The target was a LytTR family transcriptional regulator from Taibaiella lutea, possibly a single domain of it: MSNDTTNKSFSRHLENNRELFIKTGVRYEKLDLTNLLFVQTEGKYIALHFKDGKRLLRVSLVNFLKESSHLNLIRIHKGFAINTDYINSYTSQEVTVLDNEIPIGRSYKGNWVNYLNKTNKKNLGR

The starting design was a minibinder of 63 residues: VLTEEQIEEILEDIGFDADEVEDTLQEMRNDPEMSGRERRRSLQKIRDYIREAIRLVRRLLAQ

The site on the target was rich in positive charge. Lys44, Arg58, Lys78 and Arg106 lay in loops and Arg75 in a strand, with Ser60, Val62 and Ser107 among them. The binder faced this surface with its acidic first helix, the following loop and part of its second helix.

All structures and all gains or losses in binding described here were computed, and none was checked by experiment. Each mutant was compared with the reference, meaning the best design up to that point.

## Mutant 1: positions 20 and 30

Changing glutamate 20 to phenylalanine and asparagine 30 to tryptophan, both in the binder's first helix, weakened predicted binding. Old and new side chains alike only grazed the target. Binder Phe16 gained packing against target Arg58 and Val59, but binder Asp23 lost its salt bridge to target Lys78, which may have outweighed that gain. The starting design remained the reference.

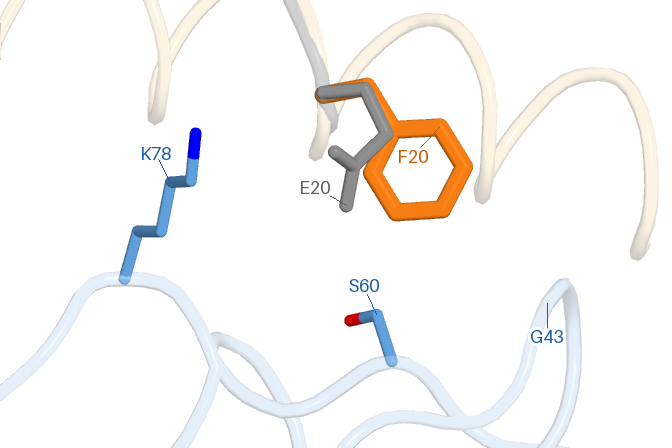
Glutamate 20 to phenylalanine near target Gly43, Ser60 and Lys78, with the old side chain gray, the new one orange and target residues blue. Here and below, any dashes link polar atoms that lie close in one sampled model; only those that persist from model to model count as bonds in the text.

## Mutant 2: position 17

The substitution of aspartate 17 to tyrosine left computed binding about the same. This first-helix position traded a salt bridge with target Lys44 for packing against the same residue. Lysine offers both a charged tip and a hydrocarbon stem, and the two kinds of contact were apparently of similar value. The substitution was not kept.

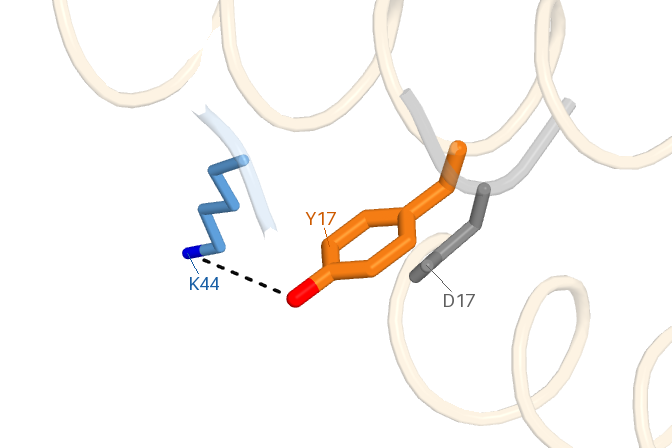
Aspartate 17 to tyrosine beside target Lys44.

## Mutant 3: positions 5 and 27

With glutamate 5 changed to proline and glutamate 27 to arginine, the mutant was predicted to bind far worse and was discarded. No reliable bound arrangement emerged. Binder Glu27 had paired with target Lys78 and made a backbone hydrogen bond with target Ser107, so arginine plausibly turned attraction into repulsion. Position 5 had no stable contact, although proline could have disturbed the first helix.

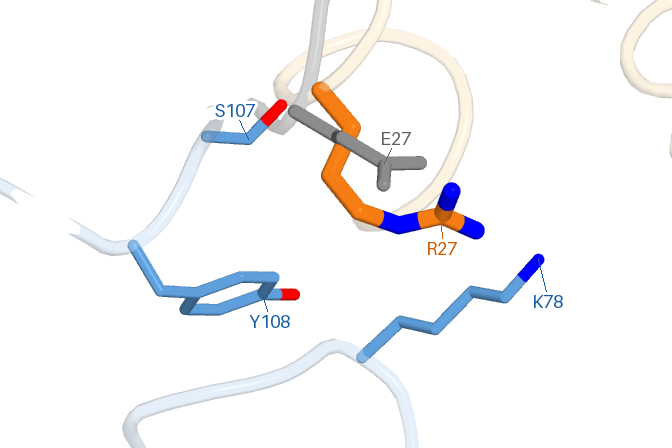
Glutamate 27 to arginine with target Lys78, Ser107 and Tyr108.

## Mutant 4: positions 23, 27 and 45

Aspartate 23 to glutamate, glutamate 27 to leucine and lysine 45 to aspartate were together expected to reduce affinity. The mutant could not be placed with confidence and was dropped. Binder Asp23 had rested on target Val62 while bridging Arg75 and Lys78, a geometry that a longer acid might not fit. Leucine 27 also removed a charge partner of that lysine. Position 45, in the second helix, had made no lasting contact.

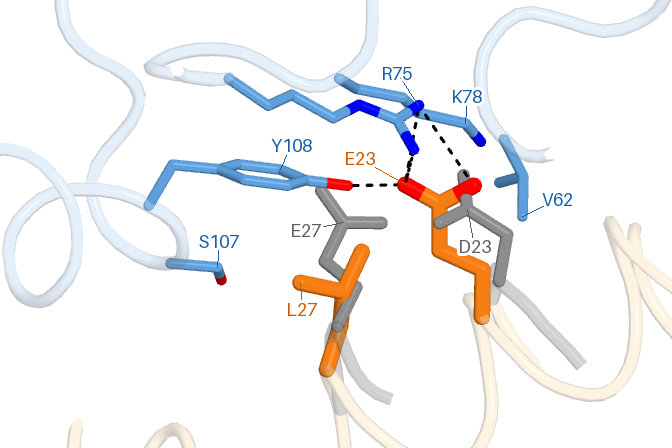
Aspartate 23 to glutamate and glutamate 27 to leucine with target Val62, Arg75, Lys78, Ser107 and Tyr108.

## Mutant 5: positions 20 and 24

Computed binding fell sharply on changing glutamate 20 to tryptophan and threonine 24 to tryptophan. The original residues, a helical turn apart, had both brushed target Lys78, and position 20 also target Ser60. Bulky indole rings may have crowded this stretch, but the modelled complex was too uncertain to show it. The reference stood.

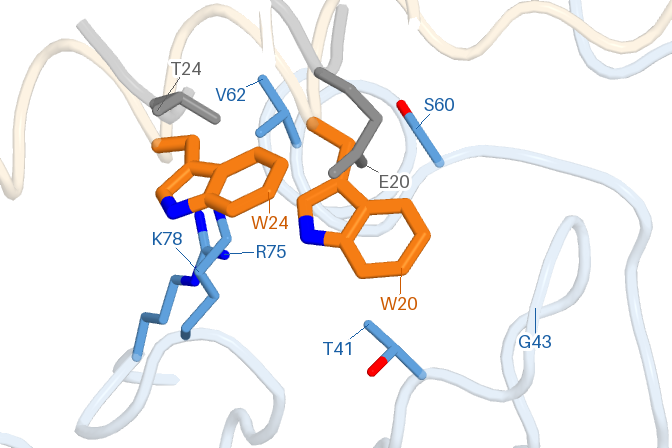
Glutamate 20 to tryptophan and threonine 24 to tryptophan, overlaid on the earlier design's pose, with target Ser60, Val62, Arg75 and Lys78.

## Mutant 6: position 16

Phenylalanine 16 to leucine made no clear difference to predicted binding. In the middle of the first helix, the ring had lain against target Lys44 and Ser60. Leucine preserved these contacts and also reached target Val59, suggesting that a nonpolar side chain could serve here without being aromatic. Phenylalanine was retained.

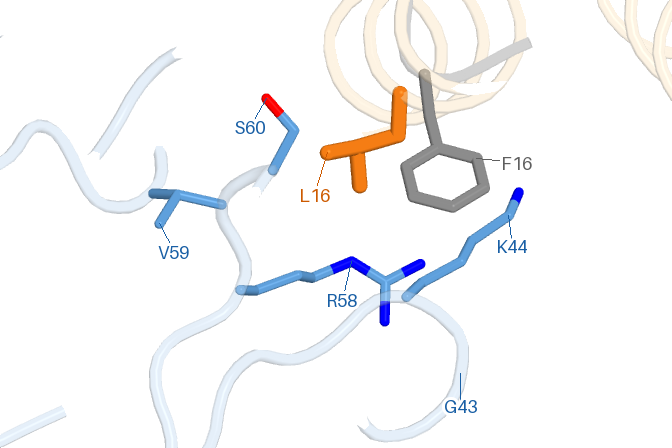
Phenylalanine 16 to leucine among target Gly43, Lys44, Arg58, Val59 and Ser60.

## Mutant 7: positions 16, 19 and 27

Phenylalanine 16 to aspartate, aspartate 19 to asparagine and glutamate 27 to threonine made the modelled interaction much weaker. The mutant had no well-defined placement and was set aside. It lacked the ring that had covered target Lys44 and Ser60, the carboxylate that had hydrogen-bonded to that serine, and an acid paired with target Lys78. Any of these losses could have contributed.

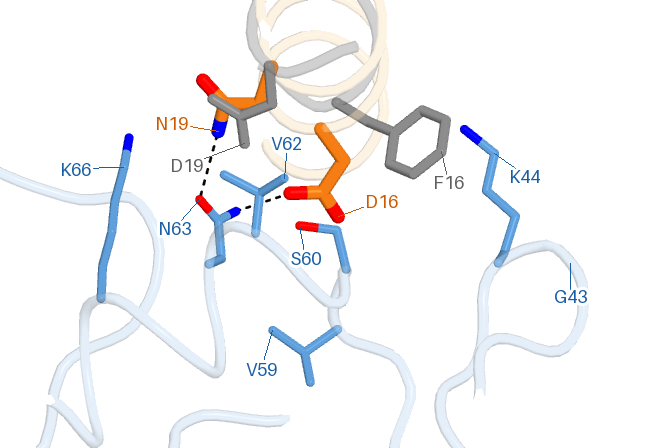
Phenylalanine 16 to aspartate and aspartate 19 to asparagine near target Lys44, Ser60, Val62 and Lys66.

## Mutant 8: position 19

On its own, aspartate 19 to glutamine lowered computed binding. The aspartate had hydrogen-bonded to target Ser60 and packed against it, whereas the longer, neutral glutamine lay on target Val62. Binder Asp23 lost its contact with that valine, while binder Glu27 gained one with target Tyr108. A short acid seemed better matched to the serine, and aspartate stayed.

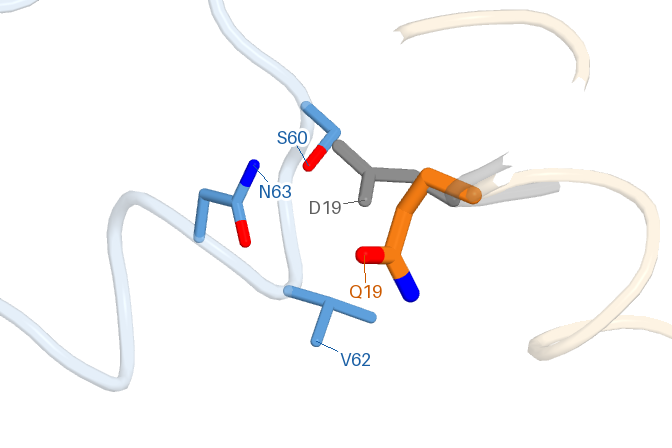
Aspartate 19 to glutamine with target Ser60, Val62 and Asn63.

## Mutant 9: positions 8, 13 and 16

A mutant combining glutamate 8 to glutamine, aspartate 13 to tyrosine and phenylalanine 16 to tyrosine was predicted to bind far worse. Binder Glu8 and Asp13 had formed salt bridges with target Lys23 and Arg58, respectively. Both charges were removed, and the tyrosines may have competed for room near target Lys44. No dependable complex was available to separate these effects, and none of the substitutions was kept.

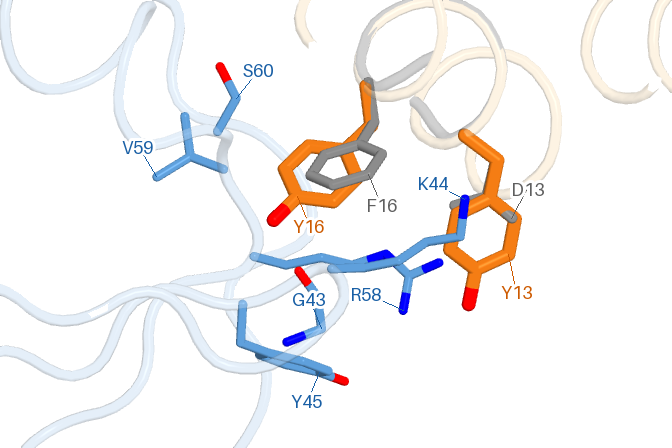
Aspartate 13 to tyrosine and phenylalanine 16 to tyrosine, overlaid on the earlier design's pose, near target Lys44, Tyr45, Arg58 and Ser60.

## Mutant 10: positions 12 and 16

Glutamate 12 to leucine together with phenylalanine 16 to tryptophan was expected to enhance affinity. Position 12 gave up a salt bridge with target Arg58 and settled against target Gly25. One turn along the helix, tryptophan presented a broader ring to target Lys44 and Ser60. Added nonpolar contact was a plausible cause, though neither substitution was tested alone. This mutant became the reference.

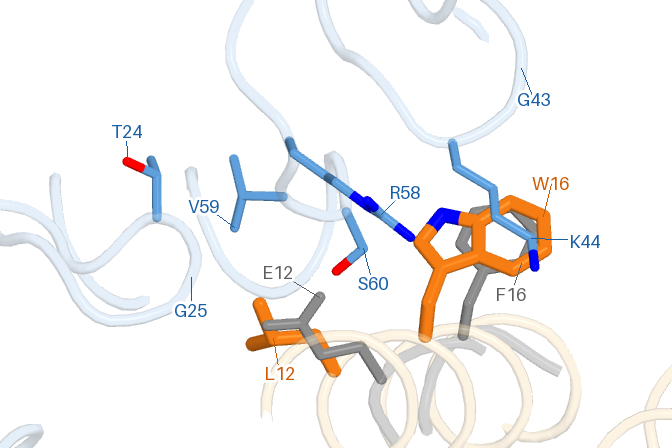
Phenylalanine 16 to tryptophan and glutamate 12 to leucine with target Gly25, Lys44, Arg58 and Ser60.

## Mutant 11: positions 9 and 23

Predicted binding was weaker after changing glutamate 9 to aspartate and aspartate 23 to serine. Binder Asp9 turned a marginal contact with target Arg58 into a salt bridge. Binder Ser23, however, only skimmed target Val62, Arg75 and Lys78, which the aspartate had engaged through packing and charge. That loss probably dominated, despite gains such as a hydrogen bond from binder Glu27 to target Tyr108. The reference was unchanged.

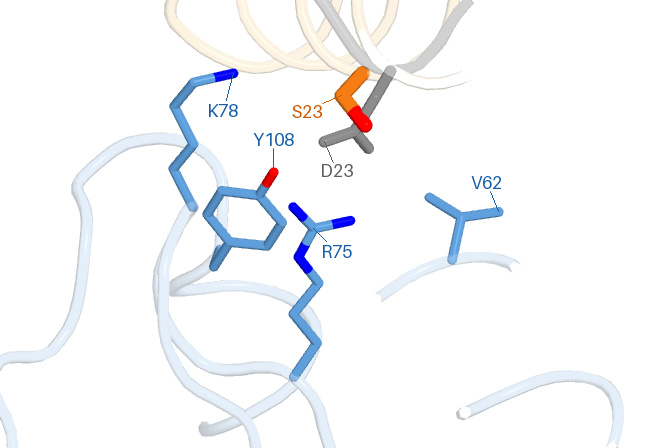
Aspartate 23 to serine facing target Val62, Arg75, Lys78 and Tyr108.

## Mutant 12: position 30

The modelled interaction was essentially unchanged by asparagine 30 to aspartate. At the end of the first helix, either residue made only glancing contact with target Ser107. Binder Asp31 gained a hydrogen bond to that serine, but the added charge formed no salt bridge. The substitution was not adopted.

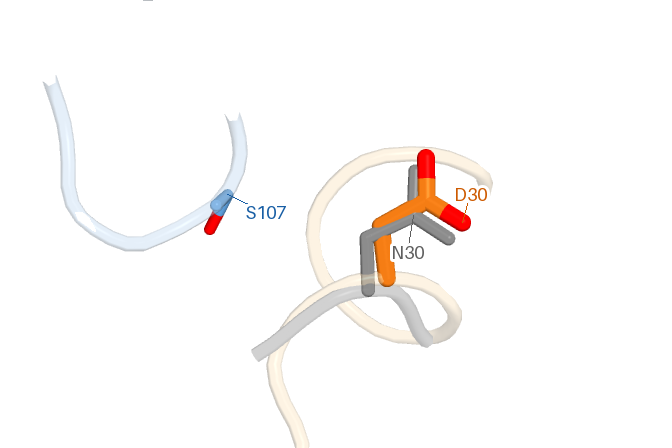
Asparagine 30 to aspartate beside target Ser107.

## Mutant 13: positions 15, 26 and 35

Glycine 15 to glutamine, glutamine 26 to asparagine and serine 35 to threonine raised computed binding, and all were carried forward. None touched the target steadily before or after. Elsewhere, binder Leu12, Asp19 and Glu20 gained contacts with target Arg58, Val62 and Lys78, respectively, while binder Glu8 and Glu27 lost salt bridges. These mixed shifts did not clearly explain the result. Replacing a flexible glycine may have steadied the first helix.

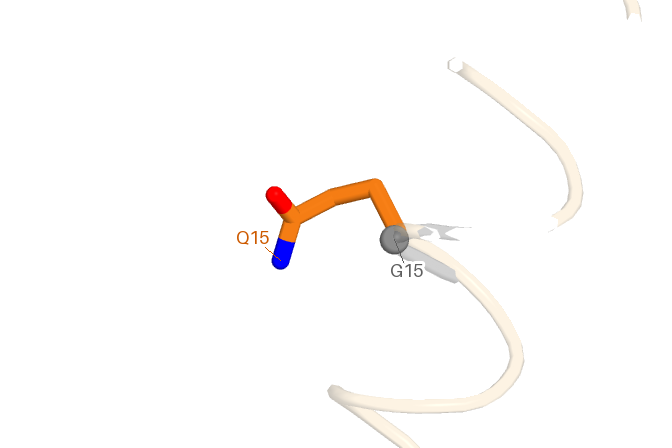
Glycine 15 to glutamine, with no target residue near enough to draw.

## Mutant 14: positions 8 and 12

Changing glutamate 8 to asparagine and leucine 12 to glutamine was expected to reduce affinity. Binder Leu12 had leaned on target Arg58, whereas the polar glutamine scarcely reached target Lys23. Position 8 went from no stable contact to a faint one with target Gly25, and binder Asp19 lost its packing on target Val62. Reduced packing was a likely explanation, and the mutant was dropped.

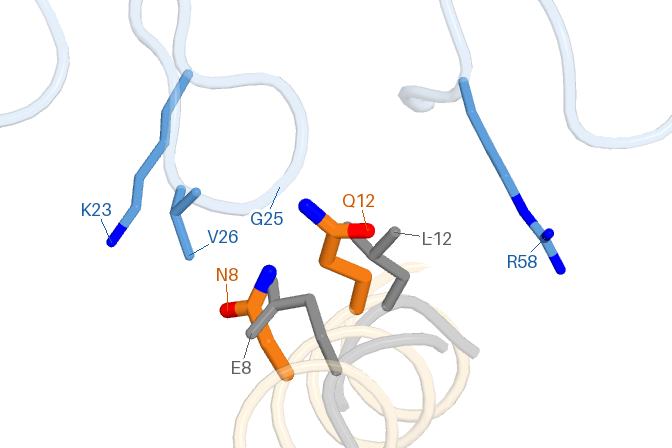
Leucine 12 to glutamine and glutamate 8 to asparagine with target Lys23, Gly25, Val26 and Arg58.

## Mutant 15: positions 1, 11, 17 and 58

With valine 1 changed to methionine, leucine 11 to glutamate, aspartate 17 to tyrosine and arginine 58 to glutamate, the binder was predicted to bind better and became the reference. Binder Asp17 had by now lost steady contact, and the tyrosine just reached target Lys44. The other substituted positions made no lasting contact.

Salt bridges returned between binder Glu27 and target Lys78, and between binder Glu33 and target Arg106. A more negative binder may have suited the basic site. The tyrosine, which had made no clear difference alone in mutant 2, could not be singled out.

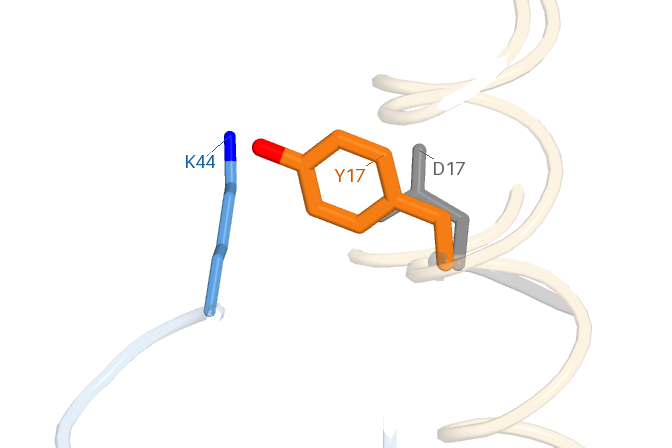
Aspartate 17 to tyrosine next to target Lys44.

## Mutant 16: positions 22, 27 and 38

Computed binding went down with glutamate 22 to tyrosine, glutamate 27 to aspartate and glutamate 38 to isoleucine. Position 22 exchanged a salt bridge with target Lys66 for packing on target Val62, and position 38, in the second helix, lost its salt bridge with target Arg106. The shorter acid at 27 still engaged target Lys78 and Tyr108. New packing by binder Trp16, Tyr17 and Pro32 apparently failed to repay the lost charge pairs, and the reference stood.

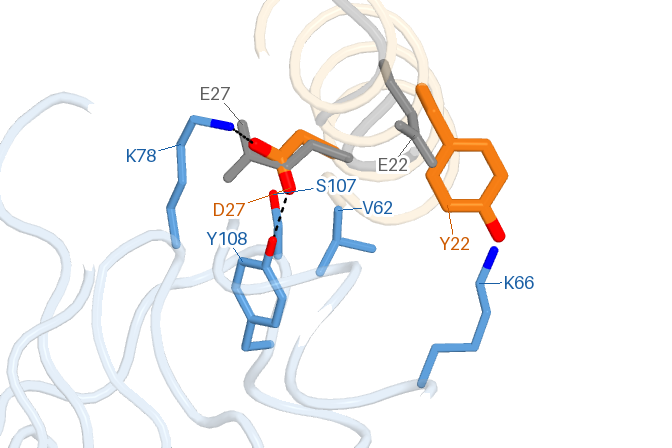
Glutamate 27 to aspartate and glutamate 22 to tyrosine with target Val62, Lys66, Lys78, Ser107 and Tyr108.

## Mutant 17: position 20

Glutamate 20 to methionine strengthened the modelled interaction and was kept. A salt bridge with target Lys78 gave way to a light touch on target Ser60, while binder Tyr17 gained packing against target Lys44. Because binder Asp23 and Glu27 already paired with target Lys78, the acid at 20 may have been dispensable. Flexible methionine perhaps fitted more easily than the rings tried here earlier, although those had come with other substitutions.

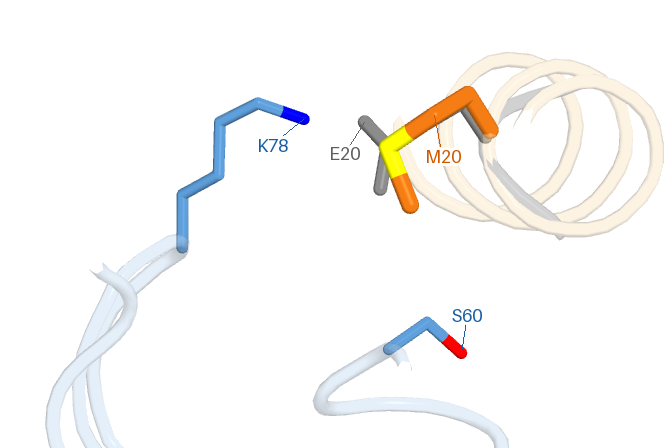
Glutamate 20 to methionine near target Ser60 and Lys78.

## Mutant 18: positions 17, 19, 23 and 27

Tyrosine 17 to glutamate, aspartate 19 to phenylalanine, aspartate 23 to serine and glutamate 27 to phenylalanine gave much weaker predicted binding. No trustworthy bound structure was obtained, and the mutant was rejected. It had lost the ring against target Lys44, along with acids that had engaged target Ser60, Arg75, Lys78 and Tyr108. This probably dismantled the polar centre of the interface.

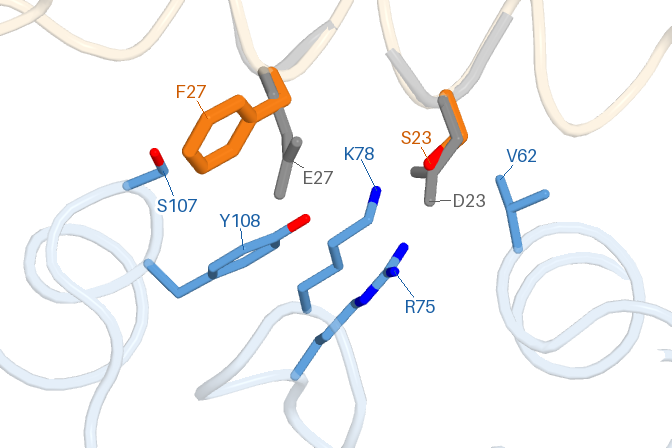
Glutamate 27 to phenylalanine and aspartate 23 to serine, overlaid on the earlier design's pose, with target Val62, Arg75, Lys78, Ser107 and Tyr108.

## The final design and the preferences of the site

Mutant 17, which also carried the substitutions of mutants 10, 13 and 15, was the best design overall. It was predicted to bind far better than the start, and its interface was modelled with confidence.

Its sequence was: MLTEEQIEEIELDIQWYADMVEDTLNEMRNDPEMTGRERRRSLQKIRDYIREAIRLVERLLAQ

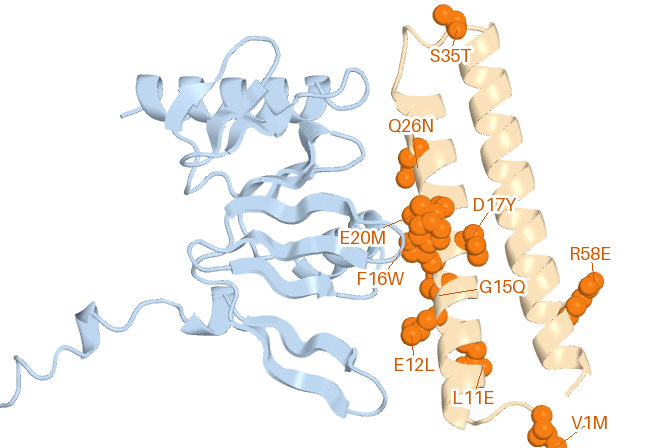
The final complex, with the target pale blue, the binder pale orange and side chains that differ from the start as orange spheres.

The predictions favored an acidic binder face matched to the target's basic residues. At its centre, binder Asp23 paired with target Arg75 and Lys78, binder Glu27 engaged target Lys78 and Tyr108, and the binder's short Asp19 hydrogen-bonded to target Ser60. Around these, binder Glu9 and Asp13 met target Arg58, the aspartate also bridging to target Lys44, and binder Glu22 met target Lys66. Binder Asp31, Glu33 and Glu38 gathered around target Arg106.

The predictions also favored some nonpolar surface among the acids, with binder Trp16 and Tyr17 against target Lys44. Leucine at 12 and methionine at 20 belonged to the preferred sequence, though neither held a firm contact in the final model, and the same was true of glutamine in place of glycine at 15.

The changes to avoid, mostly inferred from combined substitutions, were removing the acids at binder positions 13, 19, 22, 23, 27 or 38, placing an acid at 16 or glutamine at 12, and introducing large rings at 20 and 24.